# Nanobody substitutions against a YjgF family protein

The nanobody covers one helix and the neighboring loops of a YjgF family translation initiation inhibitor from Bacillota. This surface is rich in charged side chains, with acidic residues scattered around several arginines.

Target sequence: MNIFLKIGDSVPRDDCISEIVQLGDFVYLSGQTGRGTTFHEQCVTACYRVIDVLKDLDLRIDHIVKFTVYLTDISLKDQFISVFKNFVEAPYPAMTIVEVSALENDAMIEIEGIGVNTLRHEKSMQSSNCSDCDDQPTH

Starting nanobody: QWQLVESGGGLVQAGGSLRLSCTASGFTFRRANVGWYRQTAGNEREWVAFIFRSGTIVYADSVKGRFTISRDNAKNTVYLQMNSLKPEDTAVYYCAAEYSPRSPQSWGQGTPVTVSS

In silico complex, binder last:
């Protein structure tokens, strides 16, 4: 048993798969599928599911460095991108989008990711070197 | 064993409102994603809304702005407030719960809603 794994508060799927795993600073997100009868609905819910699972480790979507996106129909790629833009800002993550013959439970999209937990570094930078930042309310 | 019991359905005129409730037992409700679906005769179930365990909410486009989903983890209950109802909203409404999208959903028995002209 690897006692150094952090797995968040999610119930393990199939009694053997964590939704999210952290070892050291490296974060591994299991594939997330969406709900809904249309591709748009599945894209929106899958993206929110990614955010929800990341909250188990106090992580943001911008902690994901690389996404891999599985579609059952690659012609829908631009529709996925139009949704995804609402969830991210520059600097943008790396991404691969591929077509597969099928996804579990007849899903149309699945999103997995690999990230880095930089929270400790972010806290250190905030406390040590912000000469032009105003950490206190002005006025 | 997971149990979900819907209530609050009925007959209402167009433009009216109803509030549906779904009370859950037999599982850790606060860790579950919970949502509403609806179904008309001869058609597949249509997703309506989800509320994730984190509190994140998502609606189907057909109900956005008219329906509000909420949850009360202390009462193991999820609600669907349905406003500005249309005849097209007539359906049997089902509550569903899951720990993960990859796990099988558990379903209630449904509560019928009829919206008359």
């Amino acid at each position: 048993m690897n006692i150094f794994l952090k797995i968040g508060d999610s119930v393990p799927r199939d009694d053997c798969i964590s939704e999210i795993v952290q070892l050291g600073d490296f974060v591994y997100l299991s594939g997330q599928t969406g709900r809904g009868t249309t591709f748009h609905e599945q894209c929106v819910t899958a993206c929110y599911r990614v955010i929800d699972v990341l909250k188990d480790l106090d992580l943001r979507i911008d902690h994901i460095v690389k996404f891999t996106v599985y579609l059952t129909d690659i012609s829908l790629k631009d529709q996925f991108i139009s949704v995804f833009k609402n969830f991210v800002e520059a600097p943008y993550p790396a991404m691969t989008i591929v077509e597969v013959s099928a996804l579990e439970n007849d899903a149309m999209i699945e999103i997995e990711g690999i990230g880095v937990n930089t929270l400790r570094h972010e806290k250190s930078m905030q406390s040590s070197n912000c000469s032009d930042c105003d950490d206190q309310p002005t006025h | 064993q997971w149990q979900l019991v819907e209530s609050g359905g009925g007959l209402v005129q167009a433009g009216g409102s109803l509030r549906l409730s779904c009370t859950a037992s037999g599982f850790t409700f606060r860790r579950a994603n919970v949502g509403w679906y609806r179904q008309t005769a001869g058609n597949e179930r249509e997703w309506v809304a989800f509320i994730f365990r984190s509190g994140t909410i998502v609606y189907a486009d057909s109900v956005k702005g008219r329906f509000t989903i909420s949850r009360d983890n202390a009462k193991n209950t999820v609600y669907l407030q349905m406003n500005s109802l249309k005849p097209e909203d007539t359906a049997v409404y089902y509550c569903a719960a899951e720990y993960s999208p990859r796990s099988p959903q558990s379903w209630g028995q449904g509560t019928p809603v009829t919206v008359s002209s």

All structures and binding outcomes here are computed, not measured. Numbering is sequential along each chain, not by an antibody scheme. Each variant is built on the running best, initially the starting nanobody, and compared with it.

## CDR2 and CDR3 across the helix and loops

The first variant combines R53P, Y99M and Q105G. Arg53 forms salt bridges with target Asp52 and Asp56, while Tyr99 and Gln105 rest against target Val11 and Arg35, respectively. Predicted binding is weaker. No reliable pose emerges, perhaps because proline removes the charge pairing and constrains CDR2.

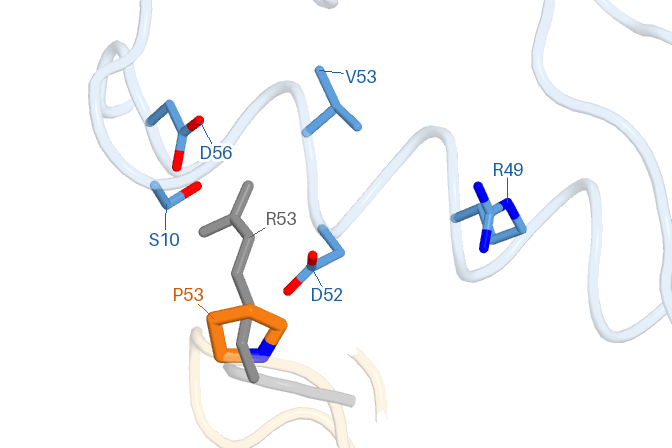
R53P near target Asp52 and Asp56, with the old side chain gray, the new one orange and target residues blue. Only one of the repeated predictions is pictured each time, with dashes for its possible hydrogen bonds; the discussion ignores those that don't recur across predictions.

R53T, P101E and R102E again replace Arg53, along with Pro101, which lies against target Arg49, and Arg102, which pairs with target Glu104 and Glu110. The calculation disfavors the set. The complex is uncertain, but the new glutamates may be repelled by the acidic loops.

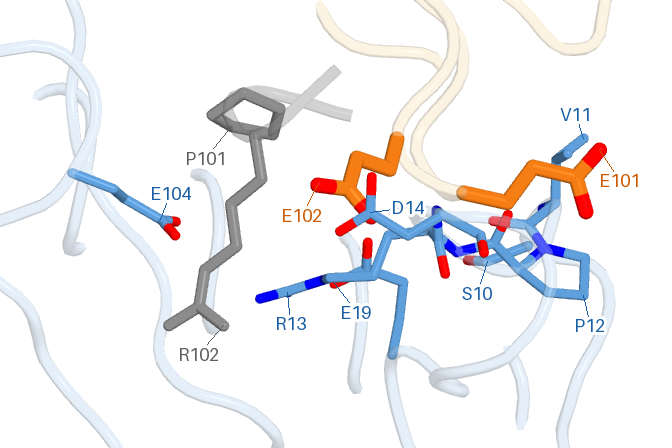
R102E and P101E overlaid on the earlier pose, near target Glu19 and Glu104.

R53E, S100D and R102Y change both of those arginines and Ser100, which hydrogen-bonds to target Glu19. This is computed to be unfavorable. The model cannot place the nanobody reliably, plausibly because acids now face acids.

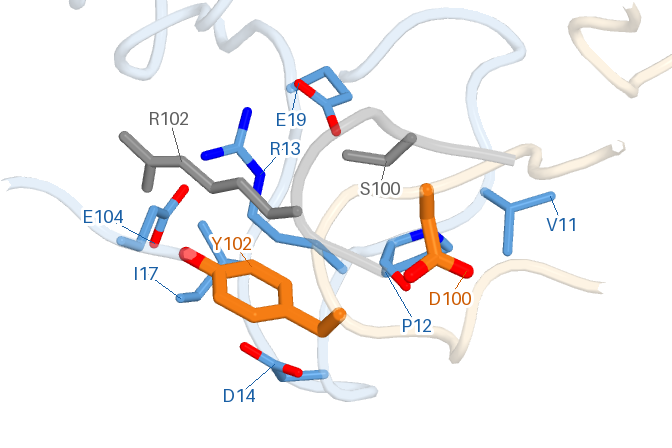
R102Y and S100D overlaid on the earlier pose, near target Arg13 and Glu19.

F52R, V58K and R102Q alter Arg102 and two helix contacts: Phe52 against target Arg49 and Asp52, and Val58 against target Thr45 and Tyr48. The combination is predicted to be damaging. No dependable structure results; trading hydrophobic packing for positive charge near target Arg49 could be the cost.

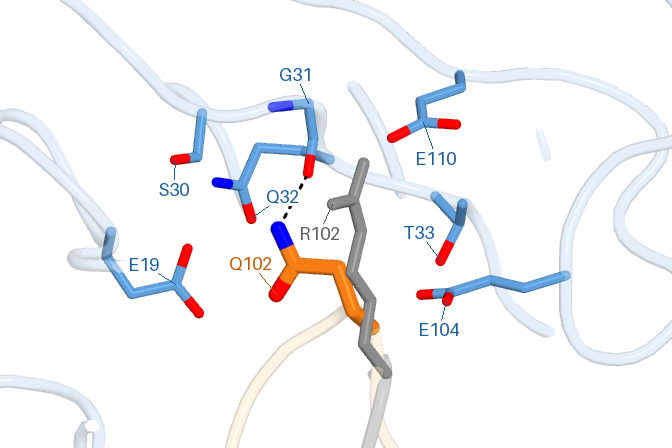
R102Q near target Glu104 and Glu110.

## Polar contacts around the site

R30D and S54E replace Arg30, paired with target Asp9, and Ser54, hydrogen-bonded to target Asp52. They are predicted to be tolerated, with no clear gain, so the running best stays. Asp30 makes no lasting contact, while Glu54 pairs with target Lys55, so one salt bridge may offset the other.

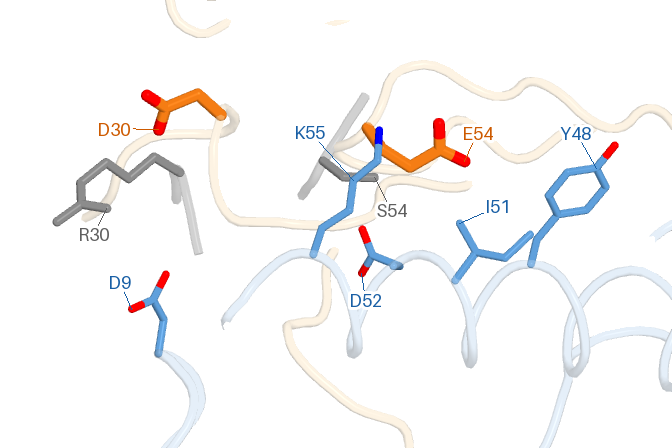
S54E and R30D with target Lys55 and Asp9.

E98R alone reverses the charge of Glu98, which pairs with target Arg35. By the model, this variant is less likely to bind. It finds no convincing pose, probably because an attraction has become a repulsion between arginines.

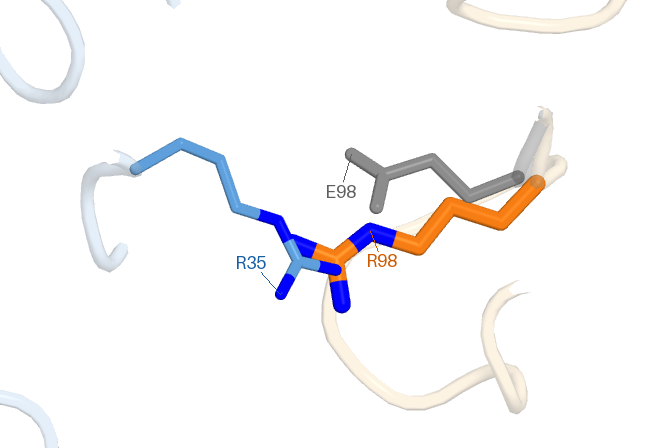
E98R overlaid on the earlier pose, beside target Arg35.

Y99K and R102S replace the tyrosine on target Val11 and the arginine that reaches target Glu104 and Glu110 while lying close to target Arg13. Predicted binding is stronger, and this becomes the running best. Lys99 only grazes target Val11, while Ser102 hydrogen-bonds to target Arg13. Relief of charge repulsion may help, though neither substitution is tested alone.

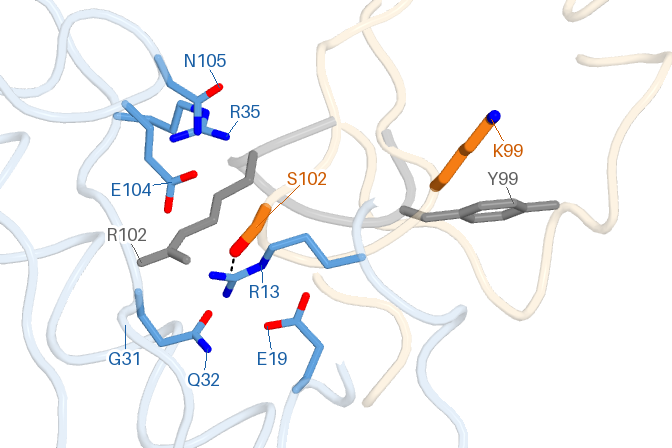
R102S and Y99K, with target Arg13 and Glu104.

N33G and S102L change Asn33, in slight contact with target Arg49 and Asp52, and the serine bonded to target Arg13. The pair is strongly disfavored by the calculation. With no trustworthy pose, the cause is open: glycine may loosen CDR1, or leucine may suit its polar surroundings poorly.

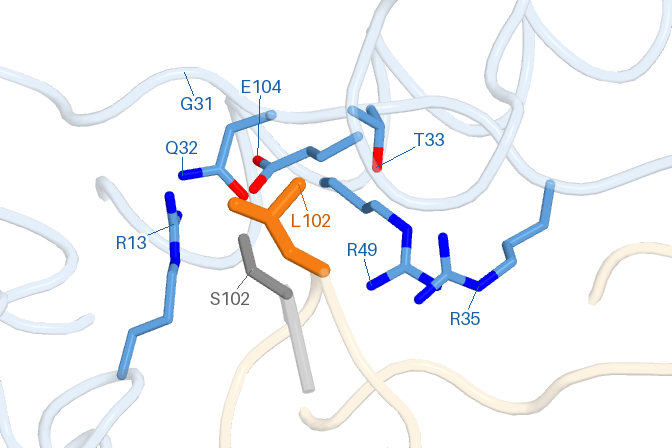
S102L near target Arg13 and Glu104.

## The CDR2 turn on the helix

F52Y, R53E and S54G alter the ring lying on target Tyr48, Arg49 and Asp52, the arginine paired with target Asp52 and Asp56, and the serine bonded to target Asp52. The result is computed to be unfavorable. Tyr52 hydrogen-bonds to the backbone of target Thr45, Glu53 to target Ser10, and the Gly54 backbone to target Asp52. These bonds apparently fail to repay the salt bridges lost at position 53 and between Arg31 and target Asp9.

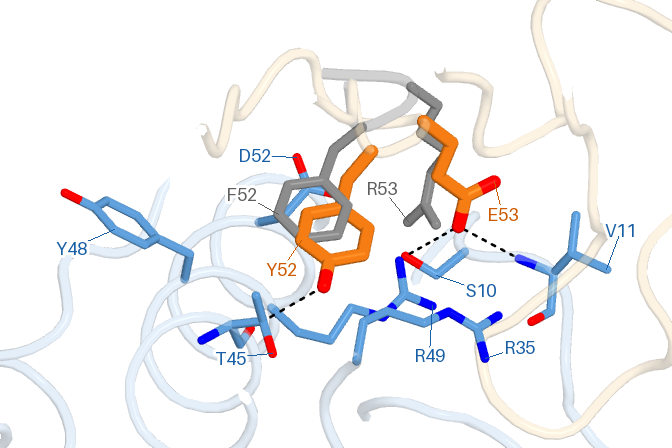
R53E and F52Y with target Ser10, Thr45 and Asp52.

S54G, E98D and S102R replace the serines bonded to target Asp52 and Arg13, and shorten Glu98, now paired with target Arg35 and Arg49. Predicted binding is much stronger, and all three carry forward. The backbones of Gly54, Gly55 and Thr56 hydrogen-bond to target Asp52, suggesting that glycine lets the turn wrap around that carboxylate. Asp98 keeps both salt bridges. Arg102, though still near target Arg13, lies against target Ile17 and pairs with target Glu104. The credit cannot be divided among them.

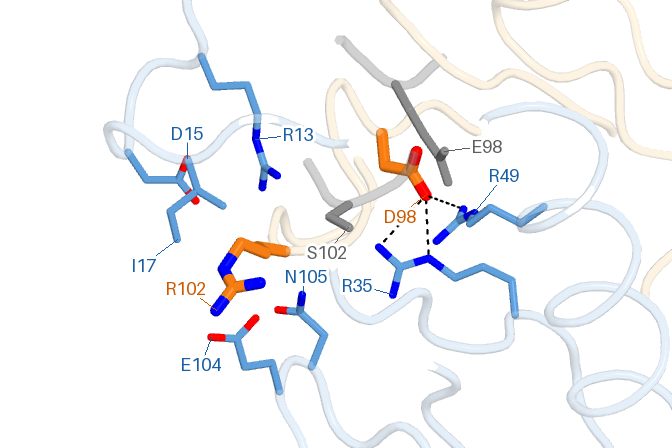
S102R and E98D with target Ile17, Arg35, Arg49 and Glu104.

F52R, G54D and T56Y change the ring on the helix, the glycine bonded to target Asp52, and Thr56, which touches target Tyr48 and bonds to target Asp52 and Lys55. This is predicted to be severely damaging. No clear binding mode remains. Aspartate may repel target Asp52, while arginine and tyrosine could disrupt the close packing.

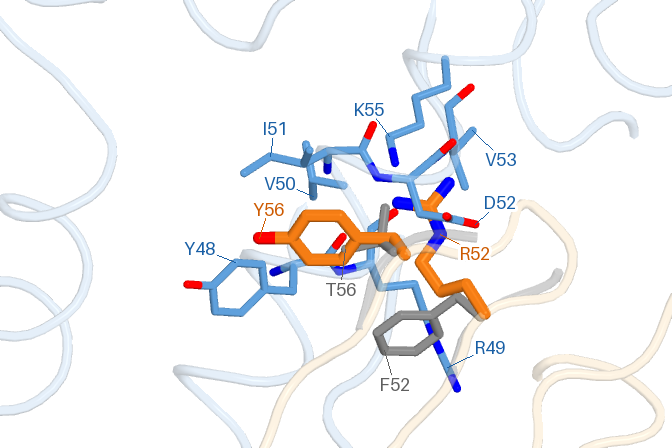
F52R and T56Y overlaid on the earlier pose, near target Tyr48, Arg49 and Asp52.

## CDR3 and the wider interface

P101Q replaces a proline that now touches target Glu19, Gln32 and Arg49 and bonds through its backbone to target Thr33. The substitution is predicted to be advantageous and joins the running best. Gln101 lies against target Glu19 and makes a backbone hydrogen bond to it, while Arg31 regains its salt bridge with target Asp9. A likely reason is that glutamine has the backbone NH that proline lacks.

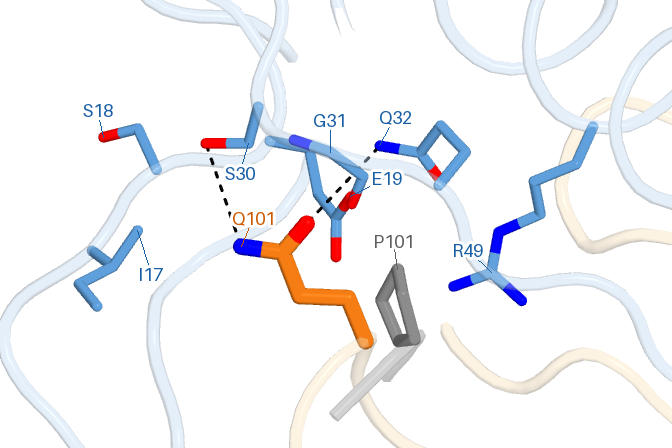
P101Q near target Glu19, Gln32 and Arg49.

R53Y, V58I and S103E change Arg53, paired with target Asp56; Val58, on target Tyr48; and Ser103, whose backbone bonds to target Arg35 and Asn105. By the model, binding is far less likely. Tyr53 offers target Asp56 only a hydrogen bond, Ile58 adds contact with target Thr45, and Glu103 loses target Asn105. Framework Trp47 also loses target Gly36 and Thr37. The missing salt bridge at position 53 may contribute.

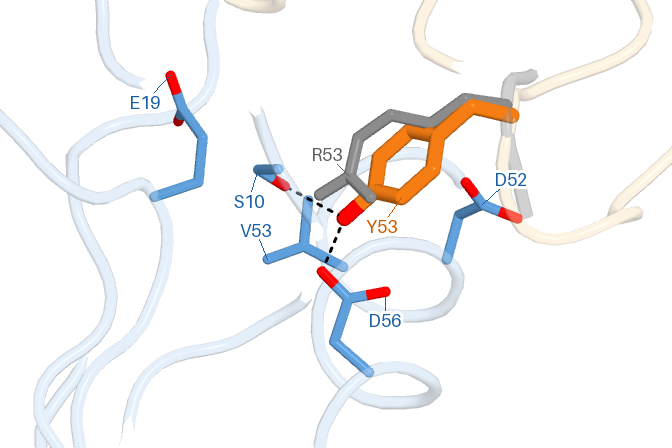
R53Y near target Ser10 and Asp56.

K99Y and Q105E replace Lys99, now paired with target Asp14, and Gln105, resting on target Arg35. Predicted binding is weaker. Glu105 gains a salt bridge to target Arg35, but Tyr99 merely brushes target Ser10. Losing the lysine's pairing, along with some Arg31 and Trp47 contacts, may outweigh that gain.

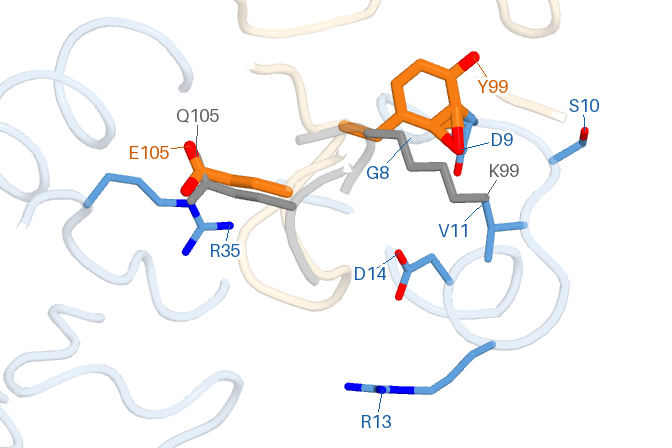
K99Y and Q105E with target Ser10, Asp14 and Arg35.

S100M and R102L change Ser100, lightly touching target Glu19, Arg35 and Arg49, and Arg102, which contacts target Ile17 and Glu104. They are computed to be highly unfavorable. The pose is unresolved; plausibly, hydrophobic side chains shield these charged groups from water without offering them partners.

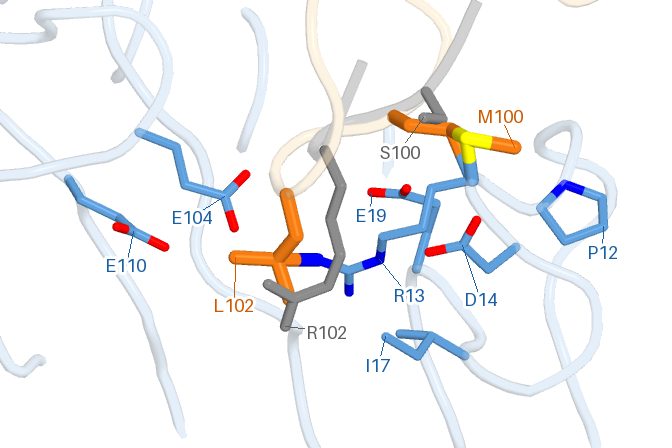
R102L and S100M overlaid on the earlier pose, near target Ile17, Glu19 and Glu104.

## The whole binding surface

The best design overall carries S54G, E98D, Y99K and P101Q, and its predicted binding is much stronger than the starting nanobody's, with a confidently modelled interface.

Final sequence: QWQLVESGGGLVQAGGSLRLSCTASGFTFRRANVGWYRQTAGNEREWVAFIFRGGTIVYADSVKGRFTISRDNAKNTVYLQMNSLKPEDTAVYYCAADKSQRSPQSWGQGTPVTVSS

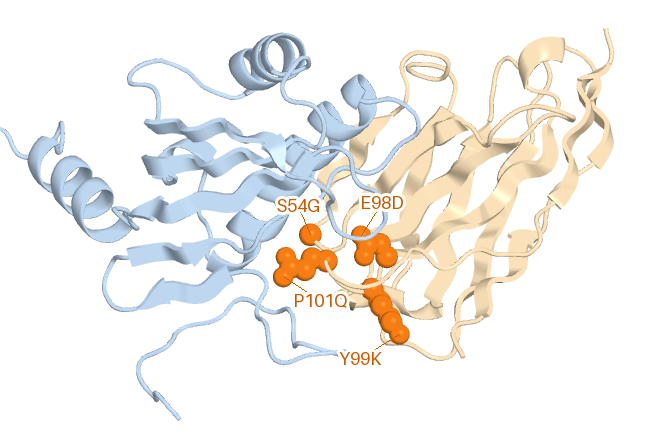
The final complex, with the target pale blue, the nanobody pale orange and side chains that differ from the start as orange spheres.

Along the target helix, the predictions favor hydrophobic packing from nanobody Trp47, Phe52 and Val58, a Gly54–Gly55–Thr56 turn presenting its backbone to target Asp52, and Arg53 facing target Asp56.

In CDR3 they favor matched charges: Asp98 for target Arg35 and Arg49, Lys99 for target Asp14, and Arg102 for target Glu104, although serine at 102 also appears in a favored variant. At 101 they prefer glutamine to proline, with its backbone bonded to target Glu19.

They disfavor arginine at 98 and every combination that removes Arg53, puts arginine at 52 or puts leucine at 102. Of these warnings, only the one at 98 rests on an isolated substitution.